Designing a nanobody against an ECF sigma factor

The target is an RNA polymerase sigma-70 factor of the ECF subfamily, from Bacteroidota.

Target sequence: MSTNQIKNLSEDELLEGLLNGDTYAFDYIFHKFYGALCLFATRLTSDKFTAEEIVQDIFCKLWSKRTDFHSLNSIKAFLYISTRNASMNALKKQSRKMKHDLEFAFFTDGFEEPFINEIIYIEALREISAEVNALPEQCGKIIKMIFEDGLQPKEIADKLDIAISTVYNQKMRGLSILRKRLSDRGFAVLTSLILSIYFK

Starting nanobody, numbered sequentially along the chain: QVQLVESGGGLVQAEGSLRLSCLVSGDVSSLPFMGWYRQAPGKQREFVARIIGKSYTRYADSVRGRFTISKDNSKKTLYLQMGSLQPEDTAVYYCRLIDKDDYWGQGTQVTVSS

This is the structural model for those sequences.
């Protein structure tokens, strides 16, 4: 038996209700995500009051743009991305301590909401991607092929028409730079784990 | 088109009470985001109270415990019950509705004499 009456509403019913301006559909989405987003924003801003203002403003925007959403996943993405961006704007720049606090919560028991743990993992992936994009061109290209495309060194050598030894050398150079740059970031433990998985 | 008309302002002595109303007219189906803001002379407009969805409310610290926001969706009316009024509550009070656009009323003057 479901312990949550909100789970009885189908995604289609929810989206149609939101489109039609149904208060019940809005209340369902608000109560489903509000607490988790406030916790996420509080970790980023270190201020519960500011976090609540940000998340409330984001829900105002969701309501204003309600006809633009065609799936629950697109609503989740909007809520997360908008909350993250507004929280970062509130800080002028991200604090290393804030990211570390989110990382610690992820590893020790996470948040009660699996959606927020997923967001923390995606943020760590975004930090890795940003540093990969900042790599020197030759090693960056090879690292992208491994990390984003899943290619093996021989496949890379064939595609780029270079020696396999060059692929290994550029991989090692790129990993060395990534490890150094990411070790000082707020998601250092999580990014180190992710790199270990992808680059054995 | 959407219009917001505030009423219920006026002159009141300190520790008195007032009830503001905001009537929403026009093509709106529901009222999930409404609030009250105020602007004292020479100051920036500031948040007073907000109601989101069915019954989630939030108040500025300066009015918490003294003001109560509520709405009646059938009458398309937002209310602000103001108690224990002080001279620093003197301001023009504005109703706000967020729908596809951001709508504001014309404001109603509240003056609290000492």
């Amino acid at each position: 038996m479901s312990t949550n009456q909100i789970k009885n509403l189908s995604e289609d019913e929810l989206l149609e209700g939101l489109l039609n301006g149904d208060t019940y559909a809005f209340d369902y989405i608000f109560h489903k995500f509000y607490g988790a987003l406030c916790l996420f924003a509080t970790r980023l801003t270190s201020d519960k009051f500011t976090a609540e203002e940000i998340v409330q403003d984001i829900f105002c925007k969701l309501w204003s743009k309600r006809t633009d959403f065609h799936s629950l996943n697109s609503i989740k993405a909007f809520l997360y991305i908008s909350t993250r961006n507004a929280s970062m704007n509130a800080l002028k720049k991200q604090s290393r301590k804030m990211k570390h606090d989110l990382e610690f919560a992820f590893f020790t028991d996470g948040f009660e909401e699996p959606f927020i743990n997923e967001i923390i993992y995606i943020e760590a992936l975004r930090e890795i991607s940003a540093e990969v994009n900042a790599l020197p061109e030759q090693c960056g290209k090879i690292i992208k092929m491994i990390f984003e495309d899943g290619l093996q060194p021989k496949e890379i050598a064939d595609k780029l028409d270079i020696a396999i030894s060059t692929v290994y050398n550029q991989k090692m150079r790129g990993l060395s730079i990534l490890r150094k740059r990411l070790s000082d970031r707020g998601f250092a433990v999580l990014t180190s784990l992710i790199l270990s998985i992808y680059f054995k | 088109q959407v219009q917001l008309v505030e009423s219920g302002g006026g002159l009141v002595q300190a520790e008195g009470s007032l009830r503001l109303s905001c009537l929403v007219s026009g093509d709106v189906s529901s009222l999930p985001f409404m609030g009250w803001y105020r602007q004292a002379p020479g100051k920036q407009r500031e948040f007073v109270a907000r109601i989101i969805g069915k019954s989630y409310t939030r108040y500025a610290d300066s009015v918490r415990g003294r003001f109560t926001i509520s709405k009646d969706n059938s009458k398309k009316t937002l209310y602000l019950q103001m108690g224990s009024l002080q001279p620093e509550d003197t301001a023009v009070y504005y109703c706000r509705l967020i729908d596809k656009d951001d709508y504001w009323g014309q404001g109603t003057q509240v003056t609290v004499s000492s």

All structures and binding effects described here are predicted by computation, not measured.

Problem: How does a mutant with Ile52Leu, Gly53Leu and Arg58Lys stack up against the starting nanobody on predicted binding?

Solution: It comes out far ahead and becomes the best design so far. In the binder's CDR2 loop, Leu52 keeps isoleucine's contacts with target Phe26, Phe30 and Gln56 and adds Cys60. Leu53 rests against both phenylalanines, where glycine only grazes the target. Lys58 trades arginine's salt bridges to target Glu52 and Glu53 for one to Asp57, and binder Arg50 also switches to Asp57. Covering the aromatic patch plausibly helps, but no single replacement can be credited.

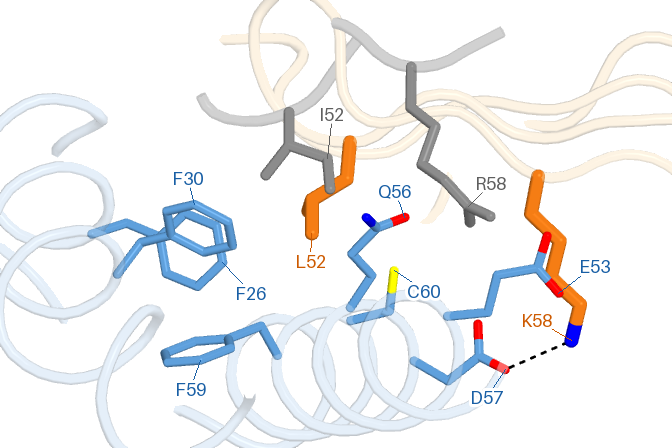
Ile52Leu and Arg58Lys near target Phe26, Phe30, Glu53 and Asp57, with old side chains gray, new ones orange and target residues blue. Dashes in these pictures mark polar contacts in a single prediction; the text follows the consensus of the predictions, so the two can differ.

Problem: Suppose someone swaps in Leu52Phe. Would that be an upgrade for predicted binding?

Solution: No, a large downgrade. The ring still meets target Phe26, Phe30 and Gln56, but touches Phe59 instead of Cys60. In CDR1, binder Ser30 loses its hydrogen bonds and Pro32 leaves target Phe26, suggesting that the extra bulk disturbs the neighboring loop's fit.

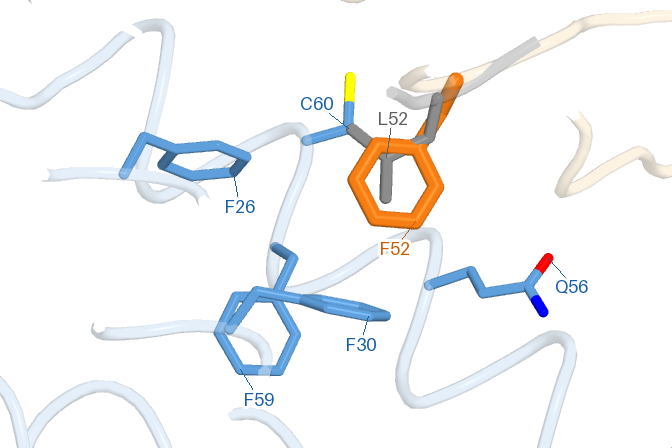
Leu52Phe among target Phe26, Phe30, Gln56, Phe59 and Cys60.

Problem: Rank Leu53Phe against the best design so far: which is predicted to bind more strongly?

Solution: The best design so far, by a wide margin. Leucine lies against target Phe26 and Phe30, whereas the mutant cannot be placed reliably. Both side chains are hydrophobic, so size or shape probably matters too.

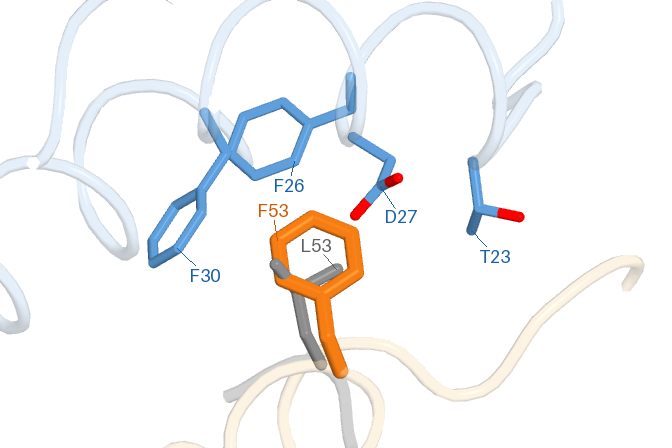
Leu53Phe beside target Thr23, Phe26, Asp27 and Phe30.

Problem: How does Leu53Thr compare with the best design so far on computed binding?

Solution: It falls far behind. Its position on the target is uncertain, but a short, polar threonine would presumably cover target Phe26 and Phe30 less well than leucine does.

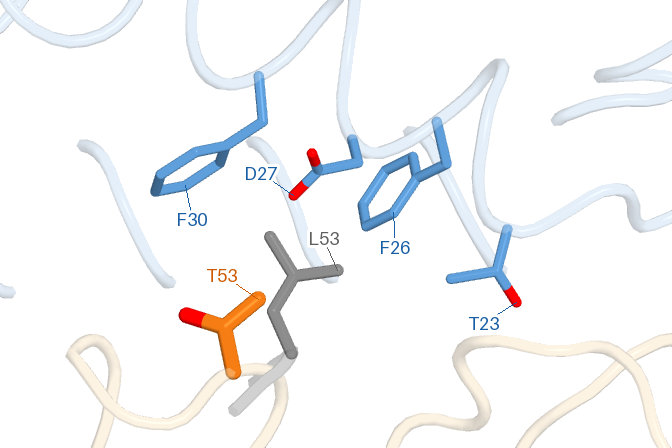
Leu53Thr, laid onto the earlier design's pose, near target Phe26, Asp27 and Phe30.

Problem: Suppose Leu53Arg goes in instead. Is that an upgrade?

Solution: No, a predicted downgrade. Arginine keeps the packing against target Phe26 and Phe30 and adds a salt bridge to Asp27, while binder Ser30 loses its hydrogen bond to the backbone of target Gly21. The new bridge may not repay the cost of holding a charge beside a nonpolar patch.

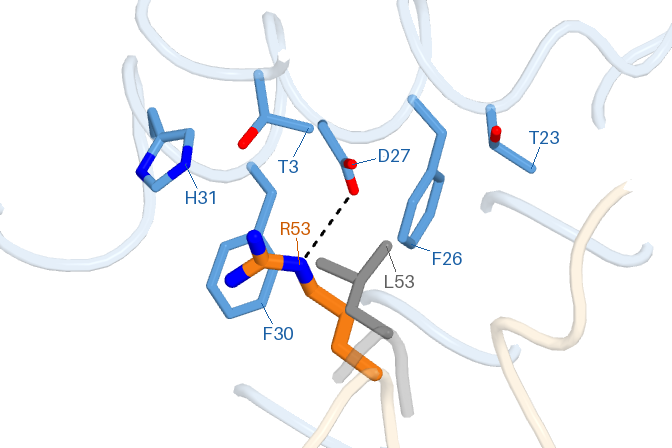
Leu53Arg with target Phe26, Asp27, Phe30 and His31.

Problem: Which is expected to bind more strongly, the Asp102Ser mutant or the best design so far?

Solution: Neither; they look equivalent. This CDR3 position makes no lasting contact with the target as either aspartate or serine, which likely explains the indifference. Asp102 stays.

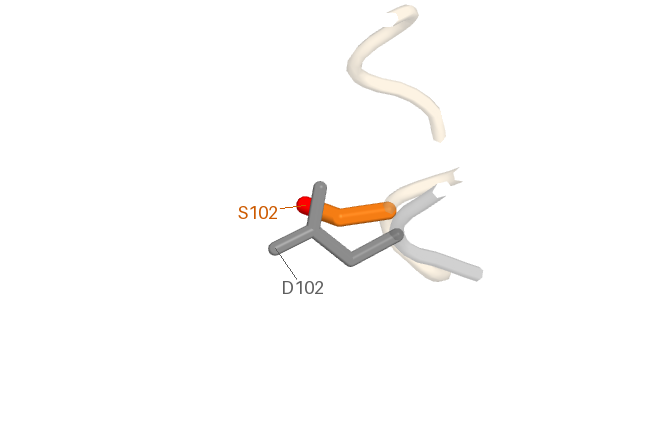
Asp102Ser, with no target residue close enough to draw.

Problem: How does Leu52Pro stack up against the best design so far?

Solution: It is predicted to trail far behind. Leucine touches target Phe26, Phe30, Gln56 and Cys60, but no dependable arrangement emerges for the mutant. Proline has less reach and restricts the backbone, so it may both remove packing and distort CDR2.

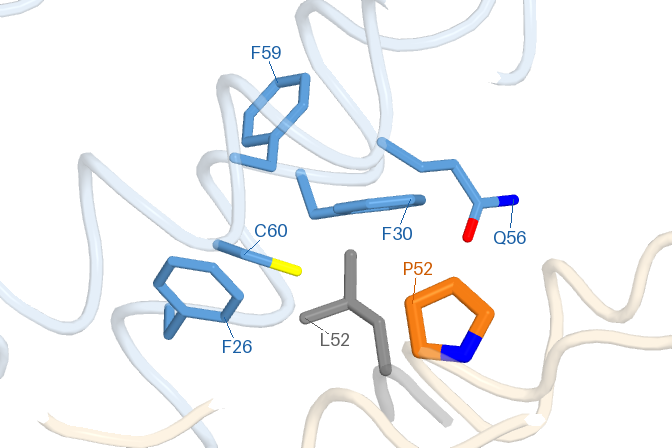
Leu52Pro near target Phe26, Phe30, Gln56 and Cys60.

Problem: Suppose Ser29Arg, Pro32Ser and Tyr56Phe go in together. Would predicted binding improve?

Solution: No, this is a large downgrade. Beforehand, binder Ser29 only brushes target Gly21, Pro32 sits against target Phe26 and Trp63, and Tyr56 contacts target Phe30, Tyr34 and Gln56 while hydrogen-bonding to His31. The mutant's contacts are unresolved. Losing proline's nonpolar surface or tyrosine's hydroxyl could matter, but the replacements cannot be judged separately.

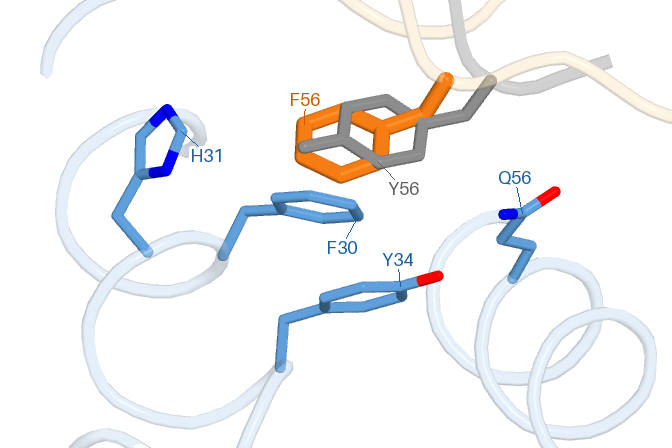
Tyr56Phe beside target Phe30, His31, Tyr34 and Gln56.

Problem: Rank Pro32Ile against the best design so far: which is modelled to bind more strongly?

Solution: The mutant appears stronger and is carried forward. Isoleucine keeps proline's contacts with target Phe26 and Trp63 and also reaches Thr23. Binder Ser30 gives up its hydrogen bonds to target Gly21 and Thr23 and settles against Trp63. The broader packing in CDR1 seems to outweigh those bonds.

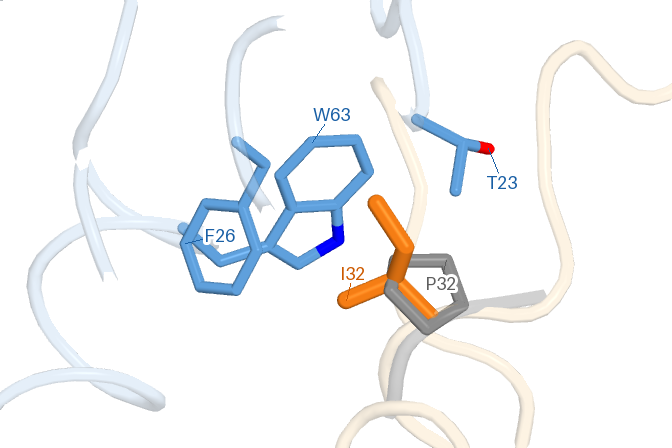
Pro32Ile with target Thr23, Phe26 and Trp63.

Problem: Where does Tyr56Asn stand against the best design so far on predicted binding?

Solution: Far behind it. The binder's tyrosine lies against target Phe30, Tyr34 and Gln56, and small, polar asparagine probably cannot span that largely aromatic surface. The mutant yields no trustworthy complex in which to check this.

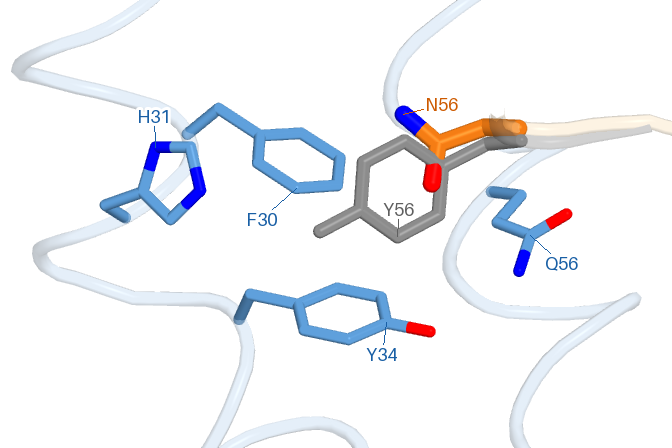
Tyr56Asn, laid onto the earlier design's pose, near target Phe30, His31, Tyr34 and Gln56.

Problem: Suppose someone swaps in Phe33Val. Would that be an upgrade for binding?

Solution: Yes, a predicted upgrade, and it joins the best design so far. Valine touches target Cys60 and Trp63, as phenylalanine does. In CDR3, binder Lys100 gains contact with target Arg66, while Ile98 parts from target Ser64. A smaller side chain may let the loops settle better, though the contacts alone do not explain the gain.

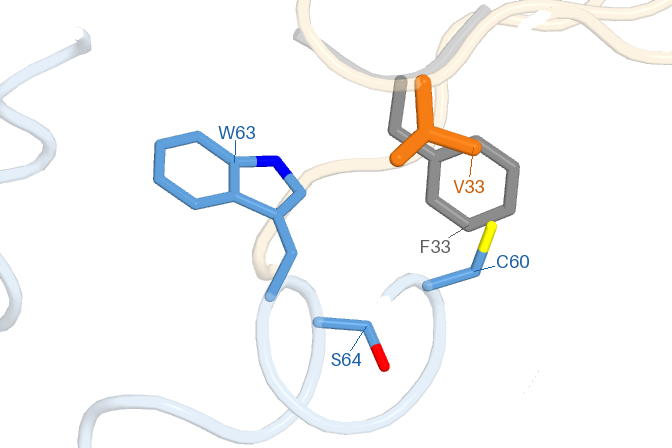
Phe33Val beside target Cys60, Trp63 and Ser64.

Problem: Rank a mutant with Arg50His, Tyr56Lys and Lys58Phe against the best design so far: which is expected to bind more strongly?

Solution: The best design so far, by a long way. The mutant, whose placement is uncertain, lacks both the Arg50 and Lys58 charges that pair with target Asp57, as well as the ring that meets target Phe30 and Tyr34. Any of these losses could contribute.

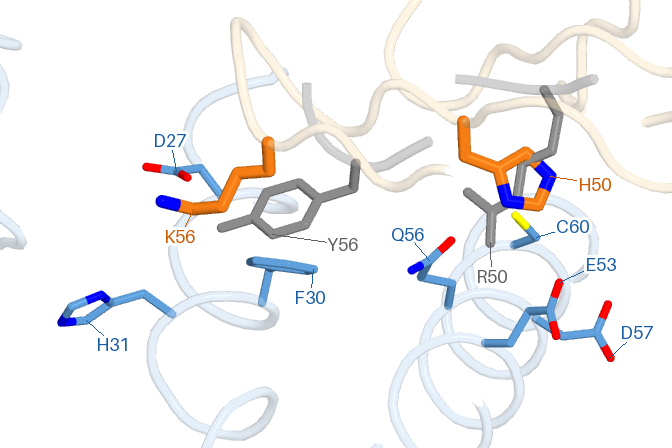
Arg50His and Tyr56Lys near target Phe30, His31, Gln56 and Asp57.

Problem: How does Arg50Glu stack up against the best design so far on computed binding?

Solution: It lands far behind. Arginine forms a salt bridge with target Asp57, hydrogen-bonds to Gln56 and touches Cys60. Glutamate instead puts a negative charge near Asp57, likely turning attraction into repulsion.

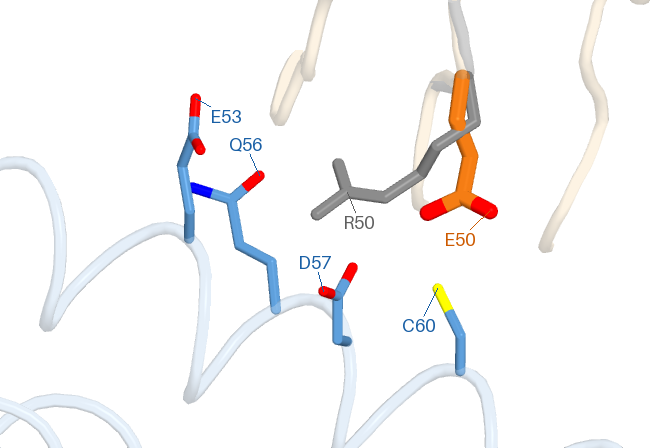
Arg50Glu with target Glu53, Gln56, Asp57 and Cys60.

Problem: Suppose Ile32Trp goes in. Is that an upgrade for predicted binding?

Solution: No, a downgrade. Tryptophan retains contact with target Thr23, Phe26 and Trp63 and adds a hydrogen bond to the Thr23 backbone. However, binder Arg50 loses its packing against target Cys60, and binder Lys100 leaves target Arg66. The bulky ring may fit locally at the expense of the wider interface.

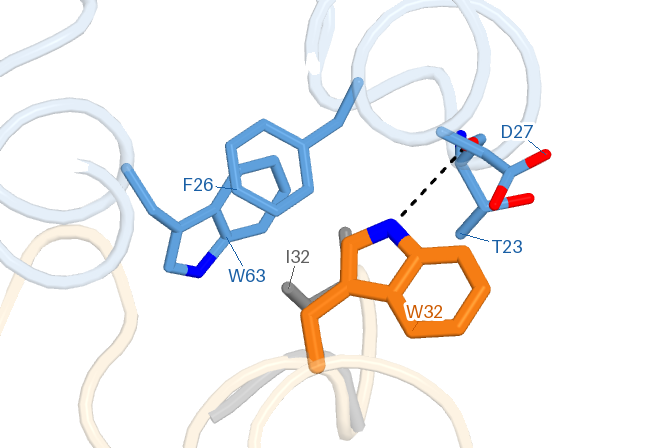
Ile32Trp among target Thr23, Phe26, Asp27 and Trp63.

Problem: Rank Ser30Asp against the best design so far: which is predicted to bind more strongly?

Solution: Neither; they look about level. Serine rests against target Trp63, while aspartate touches and hydrogen-bonds to target Thr23. The exchange seems even, and Ser30 stays.

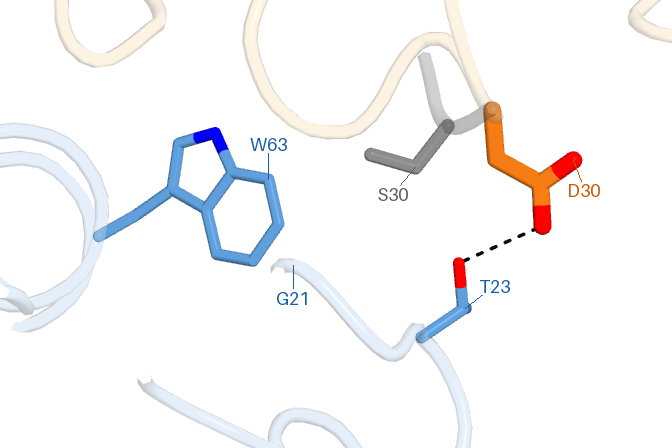
Ser30Asp near target Gly21, Thr23 and Trp63.

The best design overall carries Pro32Ile, Phe33Val, Ile52Leu, Gly53Leu and Arg58Lys. It is predicted to bind far better than the starting nanobody, with a confidently modelled interface.

Final sequence: QVQLVESGGGLVQAEGSLRLSCLVSGDVSSLIVMGWYRQAPGKQREFVARILLKSYTKYADSVRGRFTISKDNSKKTLYLQMGSLQPEDTAVYYCRLIDKDDYWGQGTQVTVSS

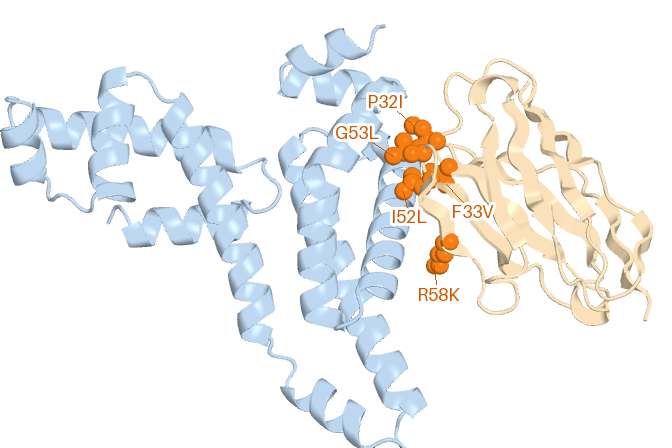
The whole final complex, with the target pale blue, the binder pale orange and side chains that differ from the start as orange spheres.

The predictions favor moderately sized aliphatic side chains over this target's aromatic helical surface. Binder Leu52 and Leu53 cover target Phe26 and Phe30, binder Ile32 meets target Thr23, Phe26 and Trp63, and binder Val33 meets target Cys60 and Trp63. Beside them, tyrosine is favored at binder position 56, lying against target Phe30 and Tyr34 and hydrogen-bonding to His31.

Around that core, the models favor complementary charges: binder Arg50 and Lys58 at target Asp57, with the binder's framework Arg64 at target Glu53 and its Asp99 at target Arg66, although those last two positions go untested. Binder positions 30 and 102 tolerate the replacements tried. The predictions argue against bulky rings at binder positions 32, 33, 52 and 53, proline at 52, threonine or arginine at 53, a small polar residue at 56 and a negative charge at 50.